Side-chain replacements in a minibinder against an Acidimicrobiaceae glyoxalase

The binder covers a surface made mostly of β-strands, where hydrophobic side chains lie beside an arginine-rich stretch and several loops. This surface belongs to a glyoxalase from an Acidimicrobiaceae bacterium, possibly one domain of the protein. All structures and binding effects here are computed, and none has been checked by experiment.

Target sequence: MNSSQLRALIVDDPIEAWNAAGFAGEDVVTIGSTTIVTTAASENRGDGHRHGIVGASIDGVGELDGLQLGTWRAAAAEVDTIEHPNGVVAIDHVVVMTPDCDRTTEAFEAQGIEARRVRKIELADGDRRQTFFWLGDVICELVGPDTADGDGAAQWWGLALTVRDLEATTAMLGDFVTPIKPAVQSGRSVCTLRRDVGLGVPILFISEHVTSDERTTP

Starting binder, 68 residues: MSDSSFFGVVFVSAKDDDGNKVSFDIIISGPIEKFTITVNGNEYYVKYEAEYDEDTDIVKLKIELKKL

Backbone model:
């Protein structure tokens, strides 16, 4: 069918900041089928407006509601066996924000990327909506107000990254992560990478889905 | 497994104790969490409560914000 695989994320933090957060790599950070491409933005452009993810490459997709896209690809389809010191093994999902969930969803669907699930978040100041898509083996979580509140472009936001051993991850990163907490989904736990590590990309570390062989709690 | 998606990021606009609007993001990771954030140089206490209803696939989220 279609193969709208997320291939690259272009980020404006230097490789040294990624290495400080426990990612291996000399020029790029490879996670599963996706390559994180660092730019030469040594000072993060100062004002932080676009600090973080500044672009992406998705196979066969040239436009998505103003979301920054490009055509970057890693040279050759190298088998990436590099293990990250922080224990990251996969991108669970990438987060996109939008002021208009309907408009952005229509743009994804126009590219043949179907919404797989829509979840409502009720909140006193107005409901929010989560819409989920597959970008190959990566979930894309589109987040925004349930009723459009602007006409700006969709924007990349951050990452949830799967780790095999969250306790080892927190031991490696120390004070750069929040304490481990249970996730809303039973059987998984999370912690968040703190900004003082030097990365502008919001990053959540999440344990692998635990089936039933690890615990007897319901 | 059908609910395997991490319950993710919510972008919030709330009023602090002085009535000022404060916008921030939070990562919903558990049913009740308390933490501090810094927004525009001010520290805030945040508490959220999240309830997920599997039958409706709706999350009910309540947030308290207090300037420190």

At the start, the binder's fifth strand pairs with the backbone of target Lys120 and Glu122, while its first strand meets target Met97, Val143 and Trp157. Each design is made from, and compared with, the best so far, called the incumbent.

Design 1 changes serine 4 to lysine, phenylalanine 11 to methionine, isoleucine 27 to leucine and lysine 60 to methionine. It ranks worse, so the starting binder stays. Binder Met11 still reaches target Met97 but trades the ring's contacts with Val143 and Trp157 for Gly144, and binder Met60 only grazes target Glu122. Either loss could contribute.

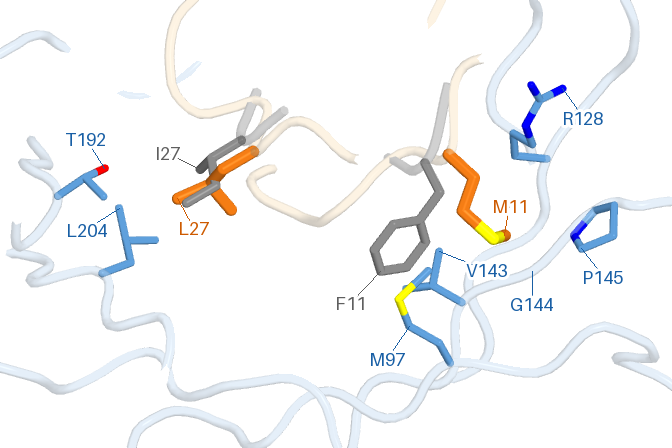
Phenylalanine 11 to methionine and isoleucine 27 to leucine, with old side chains gray, new ones orange and target residues, including Met97, Val143 and Leu204, blue. These views use one predicted model apiece and draw its polar contacts as dashes; the discussion ignores those that don't recur across predictions.

In design 2, aspartate 57 to tryptophan is predicted to weaken binding and is dropped. The aspartate forms salt bridges with target Arg117 and Arg119. The indole lies against Arg117, and a backbone hydrogen bond to target Lys120 appears, but these apparently cannot make up for the lost charge pairing.

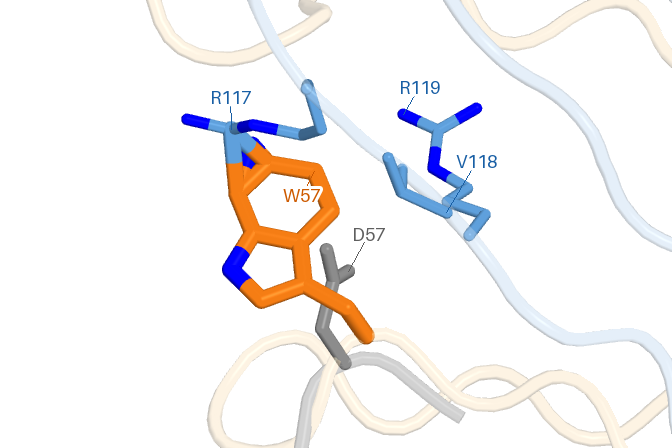
Aspartate 57 to tryptophan, beside target Arg117 and Arg119.

Design 3 takes valine 9 to proline, and the modelled interface improves, making this the incumbent. In the first strand, valine touches target Trp157, whereas proline also reaches Met97. The binder shifts, bringing its Phe7 against target Trp157, Leu159 and Pro202 while its Phe11 gives up its hydrophobic contacts. The benefit may come from this reseating as much as from the proline's own contacts.

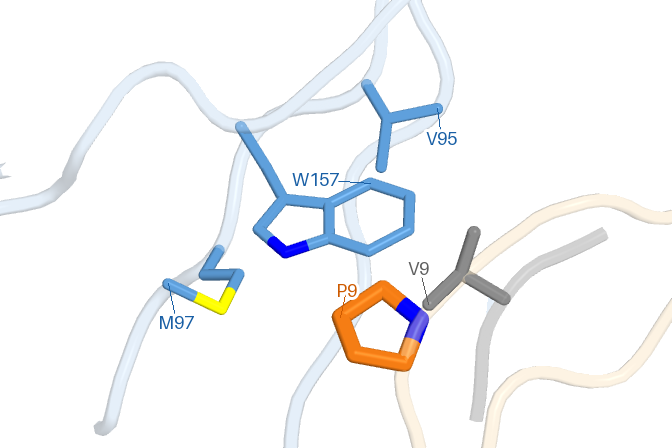
Valine 9 to proline, with target Val95, Met97 and Trp157.

Design 4 combines aspartate 3 to glutamate, serine 4 to aspartate, phenylalanine 7 to proline and serine 29 to tyrosine. Predicted binding is reduced, and the incumbent stands. Binder Phe7, in the N-terminal loop, occupies a pocket lined by target Trp157, Leu159, Ala160, Pro202, Ile203 and Leu204. Of these, proline keeps only Leu204 in a shifted pose. Vacating the pocket is a plausible cause, though not an isolated one.

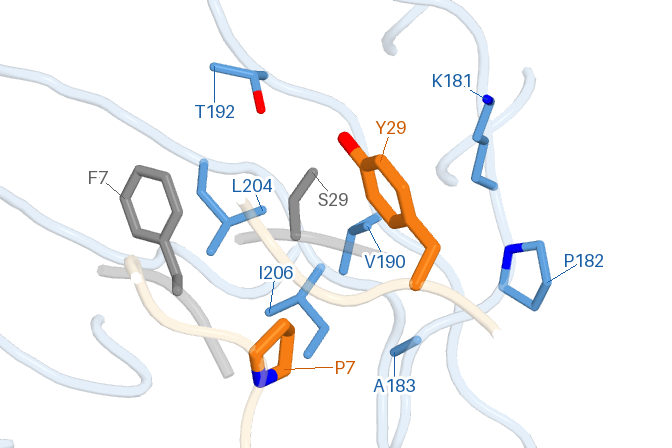
Phenylalanine 7 to proline and serine 29 to tyrosine, near target Lys181, Val190, Leu204 and Ile206.

Design 5 pairs phenylalanine 7 to tryptophan with leucine 61 to phenylalanine. It is predicted to bind more weakly and is set aside. Tryptophan stays in the pocket, exchanging target Ala160 and Ile203 for Val95 and Gly158. On the fifth strand, binder Phe61 keeps the backbone pairing but loses leucine's contact with target Ile121.

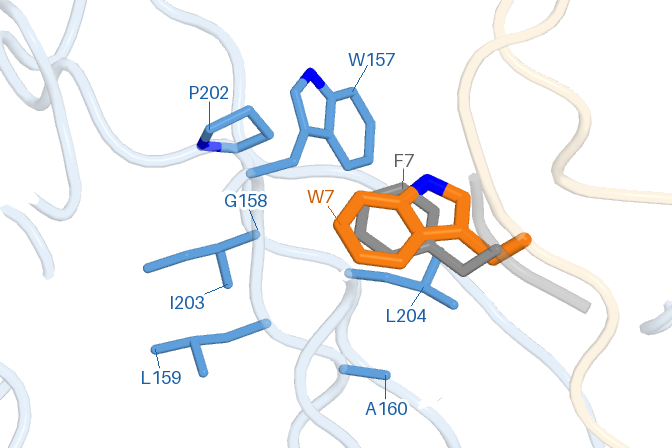
Phenylalanine 7 to tryptophan, among target Trp157, Leu159, Pro202 and Leu204.

With aspartate 3 to histidine and phenylalanine 7 to tryptophan, design 6 leaves predicted binding essentially unchanged and is not kept. Histidine forfeits a salt bridge to target Arg117, while tryptophan retains all of phenylalanine's pocket neighbours. The pocket seems to tolerate the larger ring, which suggests, without proving, that Phe61 is the liability in design 5.

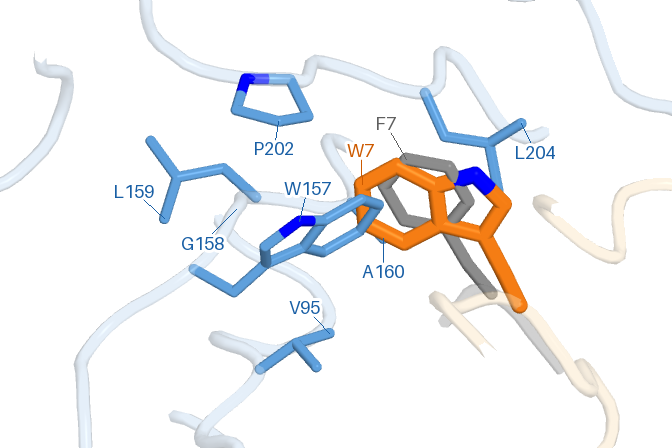
Phenylalanine 7 to tryptophan, with target Val95, Trp157, Ala160 and Leu204.

Design 7 changes serine 13 to histidine, glutamate 33 to valine, valine 59 to glutamine and isoleucine 63 to phenylalanine. The modelled interface deteriorates sharply, and the incumbent remains. Binder Val33 cannot form glutamate's salt bridge with target Lys181. Binder Gln59 puts a polar group on the pairing strand and loses contact with target Arg119. The other replacements keep their partners, so these two are the likelier causes.

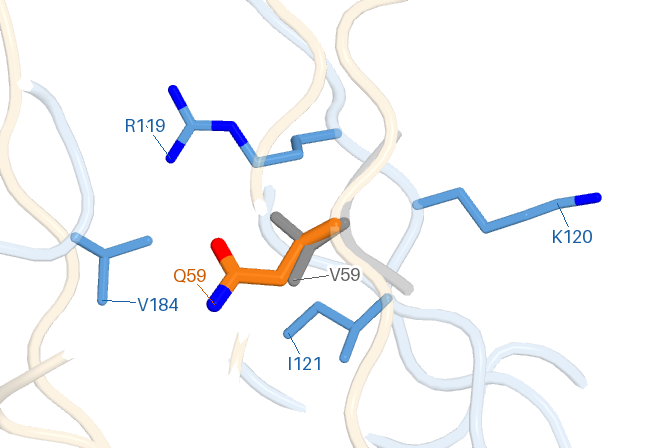
Valine 59 to glutamine, near target Arg119, Lys120, Ile121 and Val184.

Design 8 brings serine 2 to histidine, phenylalanine 7 to histidine, proline 9 to methionine and valine 10 to tyrosine. It ranks far worse and is discarded. The pose shifts: binder His7 leaves the pocket for target Ile206, and binder Met9 takes over part of the lining. A flexible methionine may be a poor substitute for the phenyl ring, although binder Phe11 also loses its backbone hydrogen bond to target Arg128.

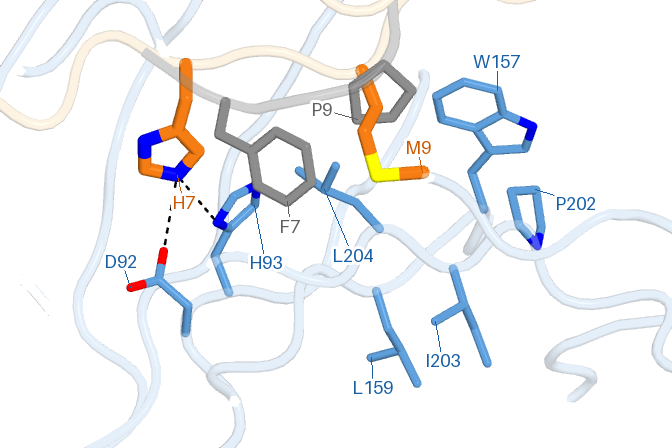
Phenylalanine 7 to histidine and proline 9 to methionine near target His93, Trp157 and Leu204, with the old binder laid onto the new pose.

In design 9, glycine 30 to leucine ranks about the same, so glycine stays. Leucine rests against target Pro182, which the loop previously only skims. As the pose shifts, binder Gly8 gains backbone hydrogen bonds to target Gln130 and Glu141, but binder Asp3 and Phe7 lose target Arg117 and Trp157, respectively. Gains and losses seem to cancel.

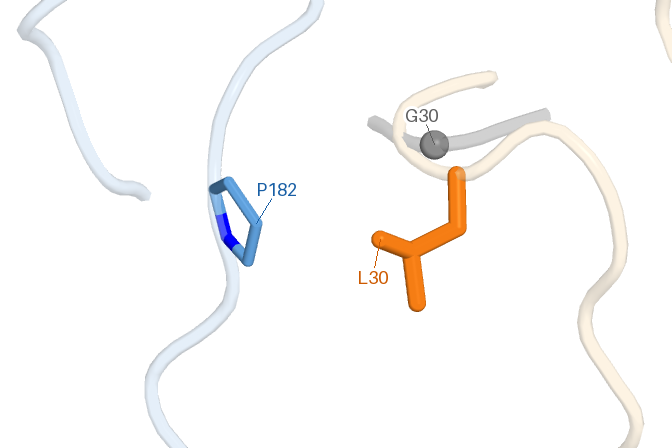
Glycine 30 to leucine beside target Pro182, with the old binder superimposed on the new pose.

Design 10, lysine 60 to histidine, makes no appreciable difference to predicted binding and is not adopted. Lysine lies along target Glu122, and histidine hydrogen-bonds to it instead, apparently an even exchange.

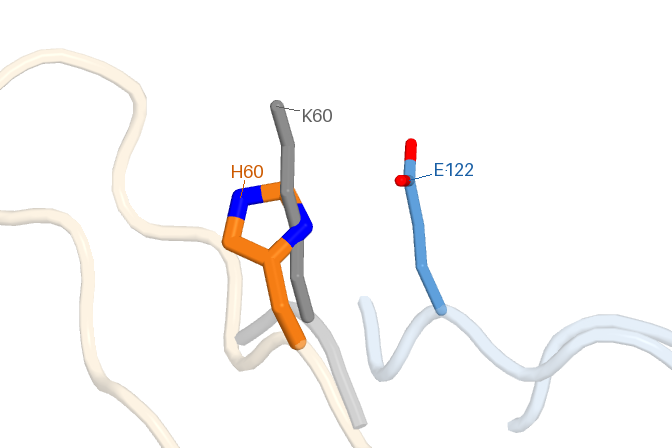
Lysine 60 to histidine, next to target Glu122.

Design 11 changes serine 4 to tyrosine and serine 13 to threonine. It is predicted to bind more tightly and becomes the incumbent. Where binder Ser4 meets only target Gln185, tyrosine lays its ring against target Arg117, Phe132 and Ile139, hydrogen-bonds to Trp134, and makes backbone hydrogen bonds with Arg119 and Gln185. Binder Thr13 simply keeps a backbone hydrogen bond to target Asp125. Tyrosine probably contributes more, though it is not tested alone. The gain comes despite loss of the binder's Asp3 salt bridge.

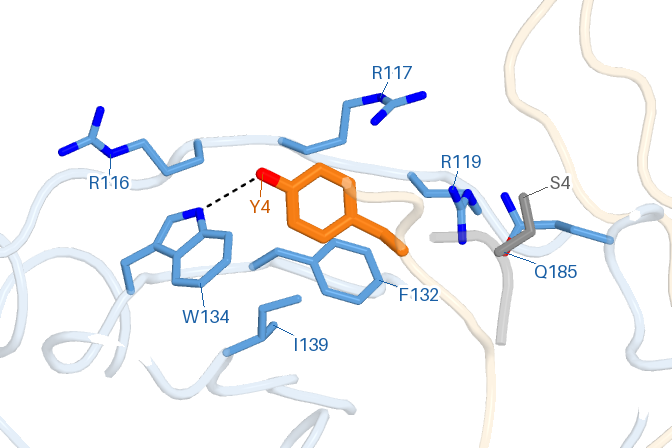
Serine 4 to tyrosine among target Arg117, Phe132, Trp134 and Ile139, with the old binder laid onto the new pose.

Design 12 combines tyrosine 4 to glutamate, valine 10 to tryptophan, phenylalanine 11 to glutamate and valine 59 to asparagine. Predicted binding is greatly reduced, and nothing is carried forward. The binder sits differently, with its Glu4 bonded to the backbone of target Arg195 and the other new residues lacking any stable contact. Removing several hydrophobic side chains together probably undermines the earlier arrangement.

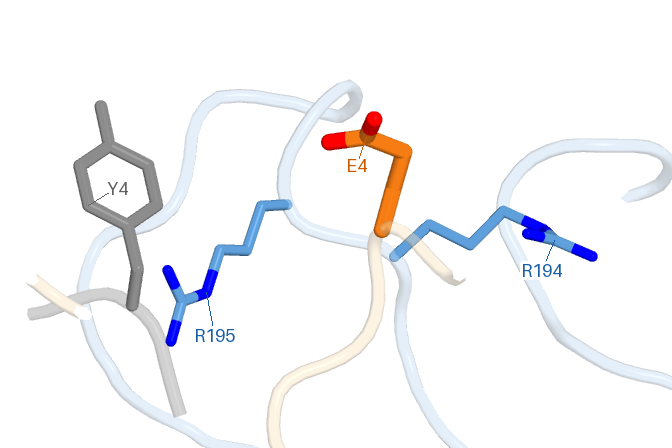
Tyrosine 4 to glutamate near target Arg194 and Arg195, with the old binder overlaid on the new pose.

Design 13 takes proline 9 to phenylalanine and ranks far worse, so proline stays. The ring keeps target Trp157 but leaves Met97 and reaches Pro202 and Leu204, which line the pocket used by binder Phe7. The pose shifts, and binder Tyr4 loses its backbone hydrogen bonds. Like methionine in design 8, a large residue here appears to compete for that pocket.

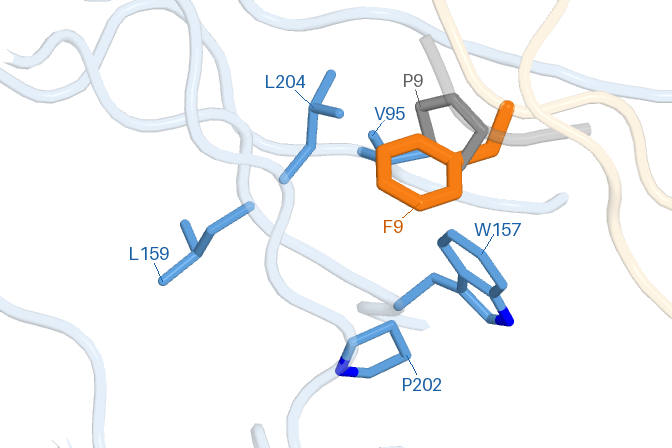
Proline 9 to phenylalanine near target Val95, Trp157, Pro202 and Leu204, with the old binder laid onto the new pose.

In design 14, proline 31 to alanine is predicted to strengthen binding and joins the incumbent. Proline only brushes the target loop from Pro182 to Val184, whereas alanine forms a main-chain hydrogen bond with Pro182. Alanine has the amide hydrogen that proline lacks and more backbone freedom, either of which could allow this bond.

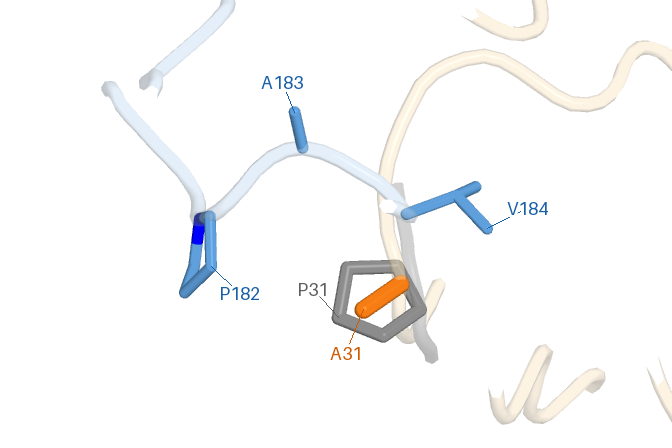
Proline 31 to alanine, beside target Pro182, Ala183 and Val184.

Design 15 changes phenylalanine 7 to lysine, isoleucine 32 to threonine, isoleucine 58 to proline and isoleucine 63 to threonine. It ranks far worse, leaving the incumbent in place. The binder cannot be positioned reliably, so contacts offer no explanation. A charge at the hydrophobic pocket and a proline in the pairing strand are both chemically plausible causes.

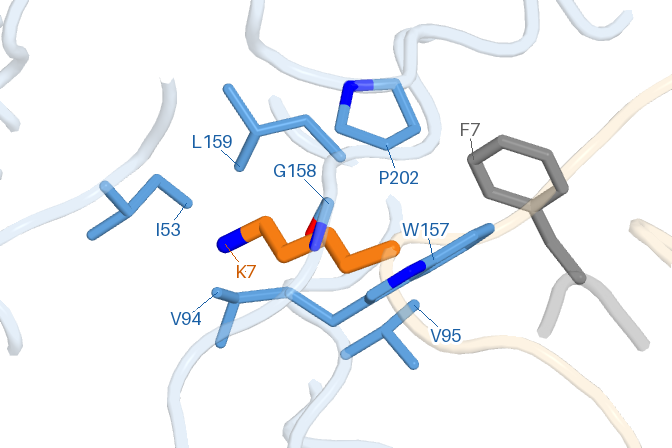
Phenylalanine 7 to lysine near target Val95, Trp157 and Leu159, with the variant laid onto the earlier pose.

Design 16 combines aspartate 3 to serine, serine 5 to glutamine, phenylalanine 6 to leucine and valine 10 to leucine. The modelled interface improves, and all are kept. Binder Gln5 gives up serine's hydrogen bonds to target Asp92 and His93 but extends along Gln185 and Ile206, bonding to the Gln185 backbone. Both leucines keep their predecessors' partners, and binder Ser3 makes little contact. Glutamine's reach may help, but the credit cannot be divided.

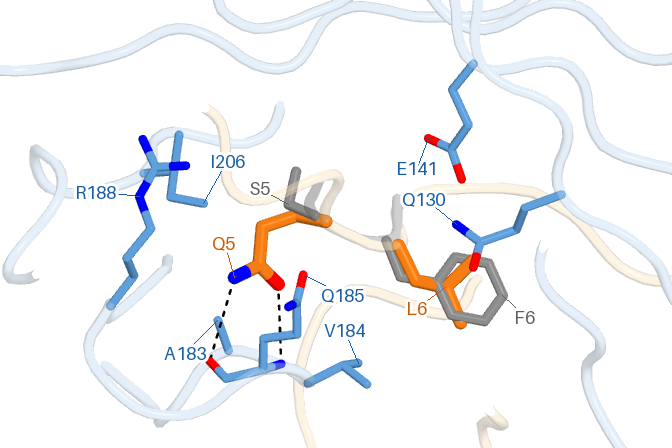
Serine 5 to glutamine and phenylalanine 6 to leucine, near target Gln130, Val184, Gln185 and Ile206.

Design 16 is the best overall and ranks far better than the start, with a confidently predicted interface. It carries the new residues Ser3, Tyr4, Gln5, Leu6, Pro9, Leu10, Thr13 and Ala31.

Final sequence: MSSYQLFGPLFVTAKDDDGNKVSFDIIISGAIEKFTITVNGNEYYVKYEAEYDEDTDIVKLKIELKKL

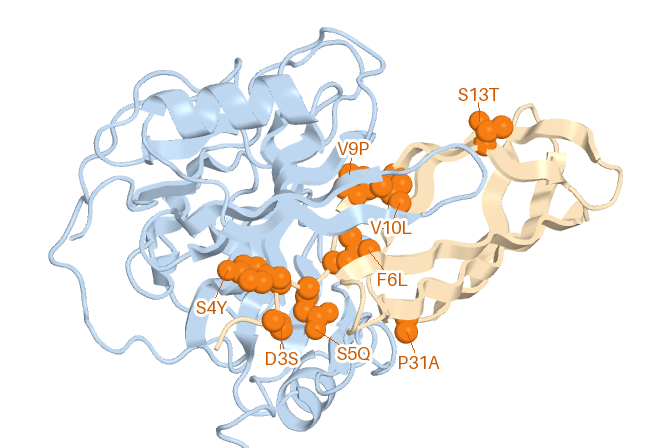
The final complex, with the target pale blue, the binder pale orange and side chains that differ from the start as orange spheres.

Against this target, the predictions favor a binder whose N-terminal segment fits closely into the hydrophobic surface. They favor phenylalanine at position 7, with tryptophan apparently tolerated, for the pocket around target Trp157, Leu159 and Leu204, and a compact proline at 9 against target Met97 and Trp157. The best models also use tyrosine at 4 to combine ring contacts with a hydrogen bond to target Trp134, glutamine at 5 along target Gln185, and leucine at 6 against target Ile121 and Val184.

Elsewhere, the predictions favor alanine over proline at 31, aliphatic residues at 59 and 61 on the strand that pairs with target Lys120 and Glu122, and an acid at 57 for target Arg117 and Arg119, probably with another at 33 for target Lys181. Binder positions 30 and 60 show some latitude. The clearest things to avoid are a bulky ring at 9 and exchanging the acid at 57 for a large aromatic. Combined replacements also argue, less directly, against polar residues at 7 or 59 and proline at 7 or within the pairing strand.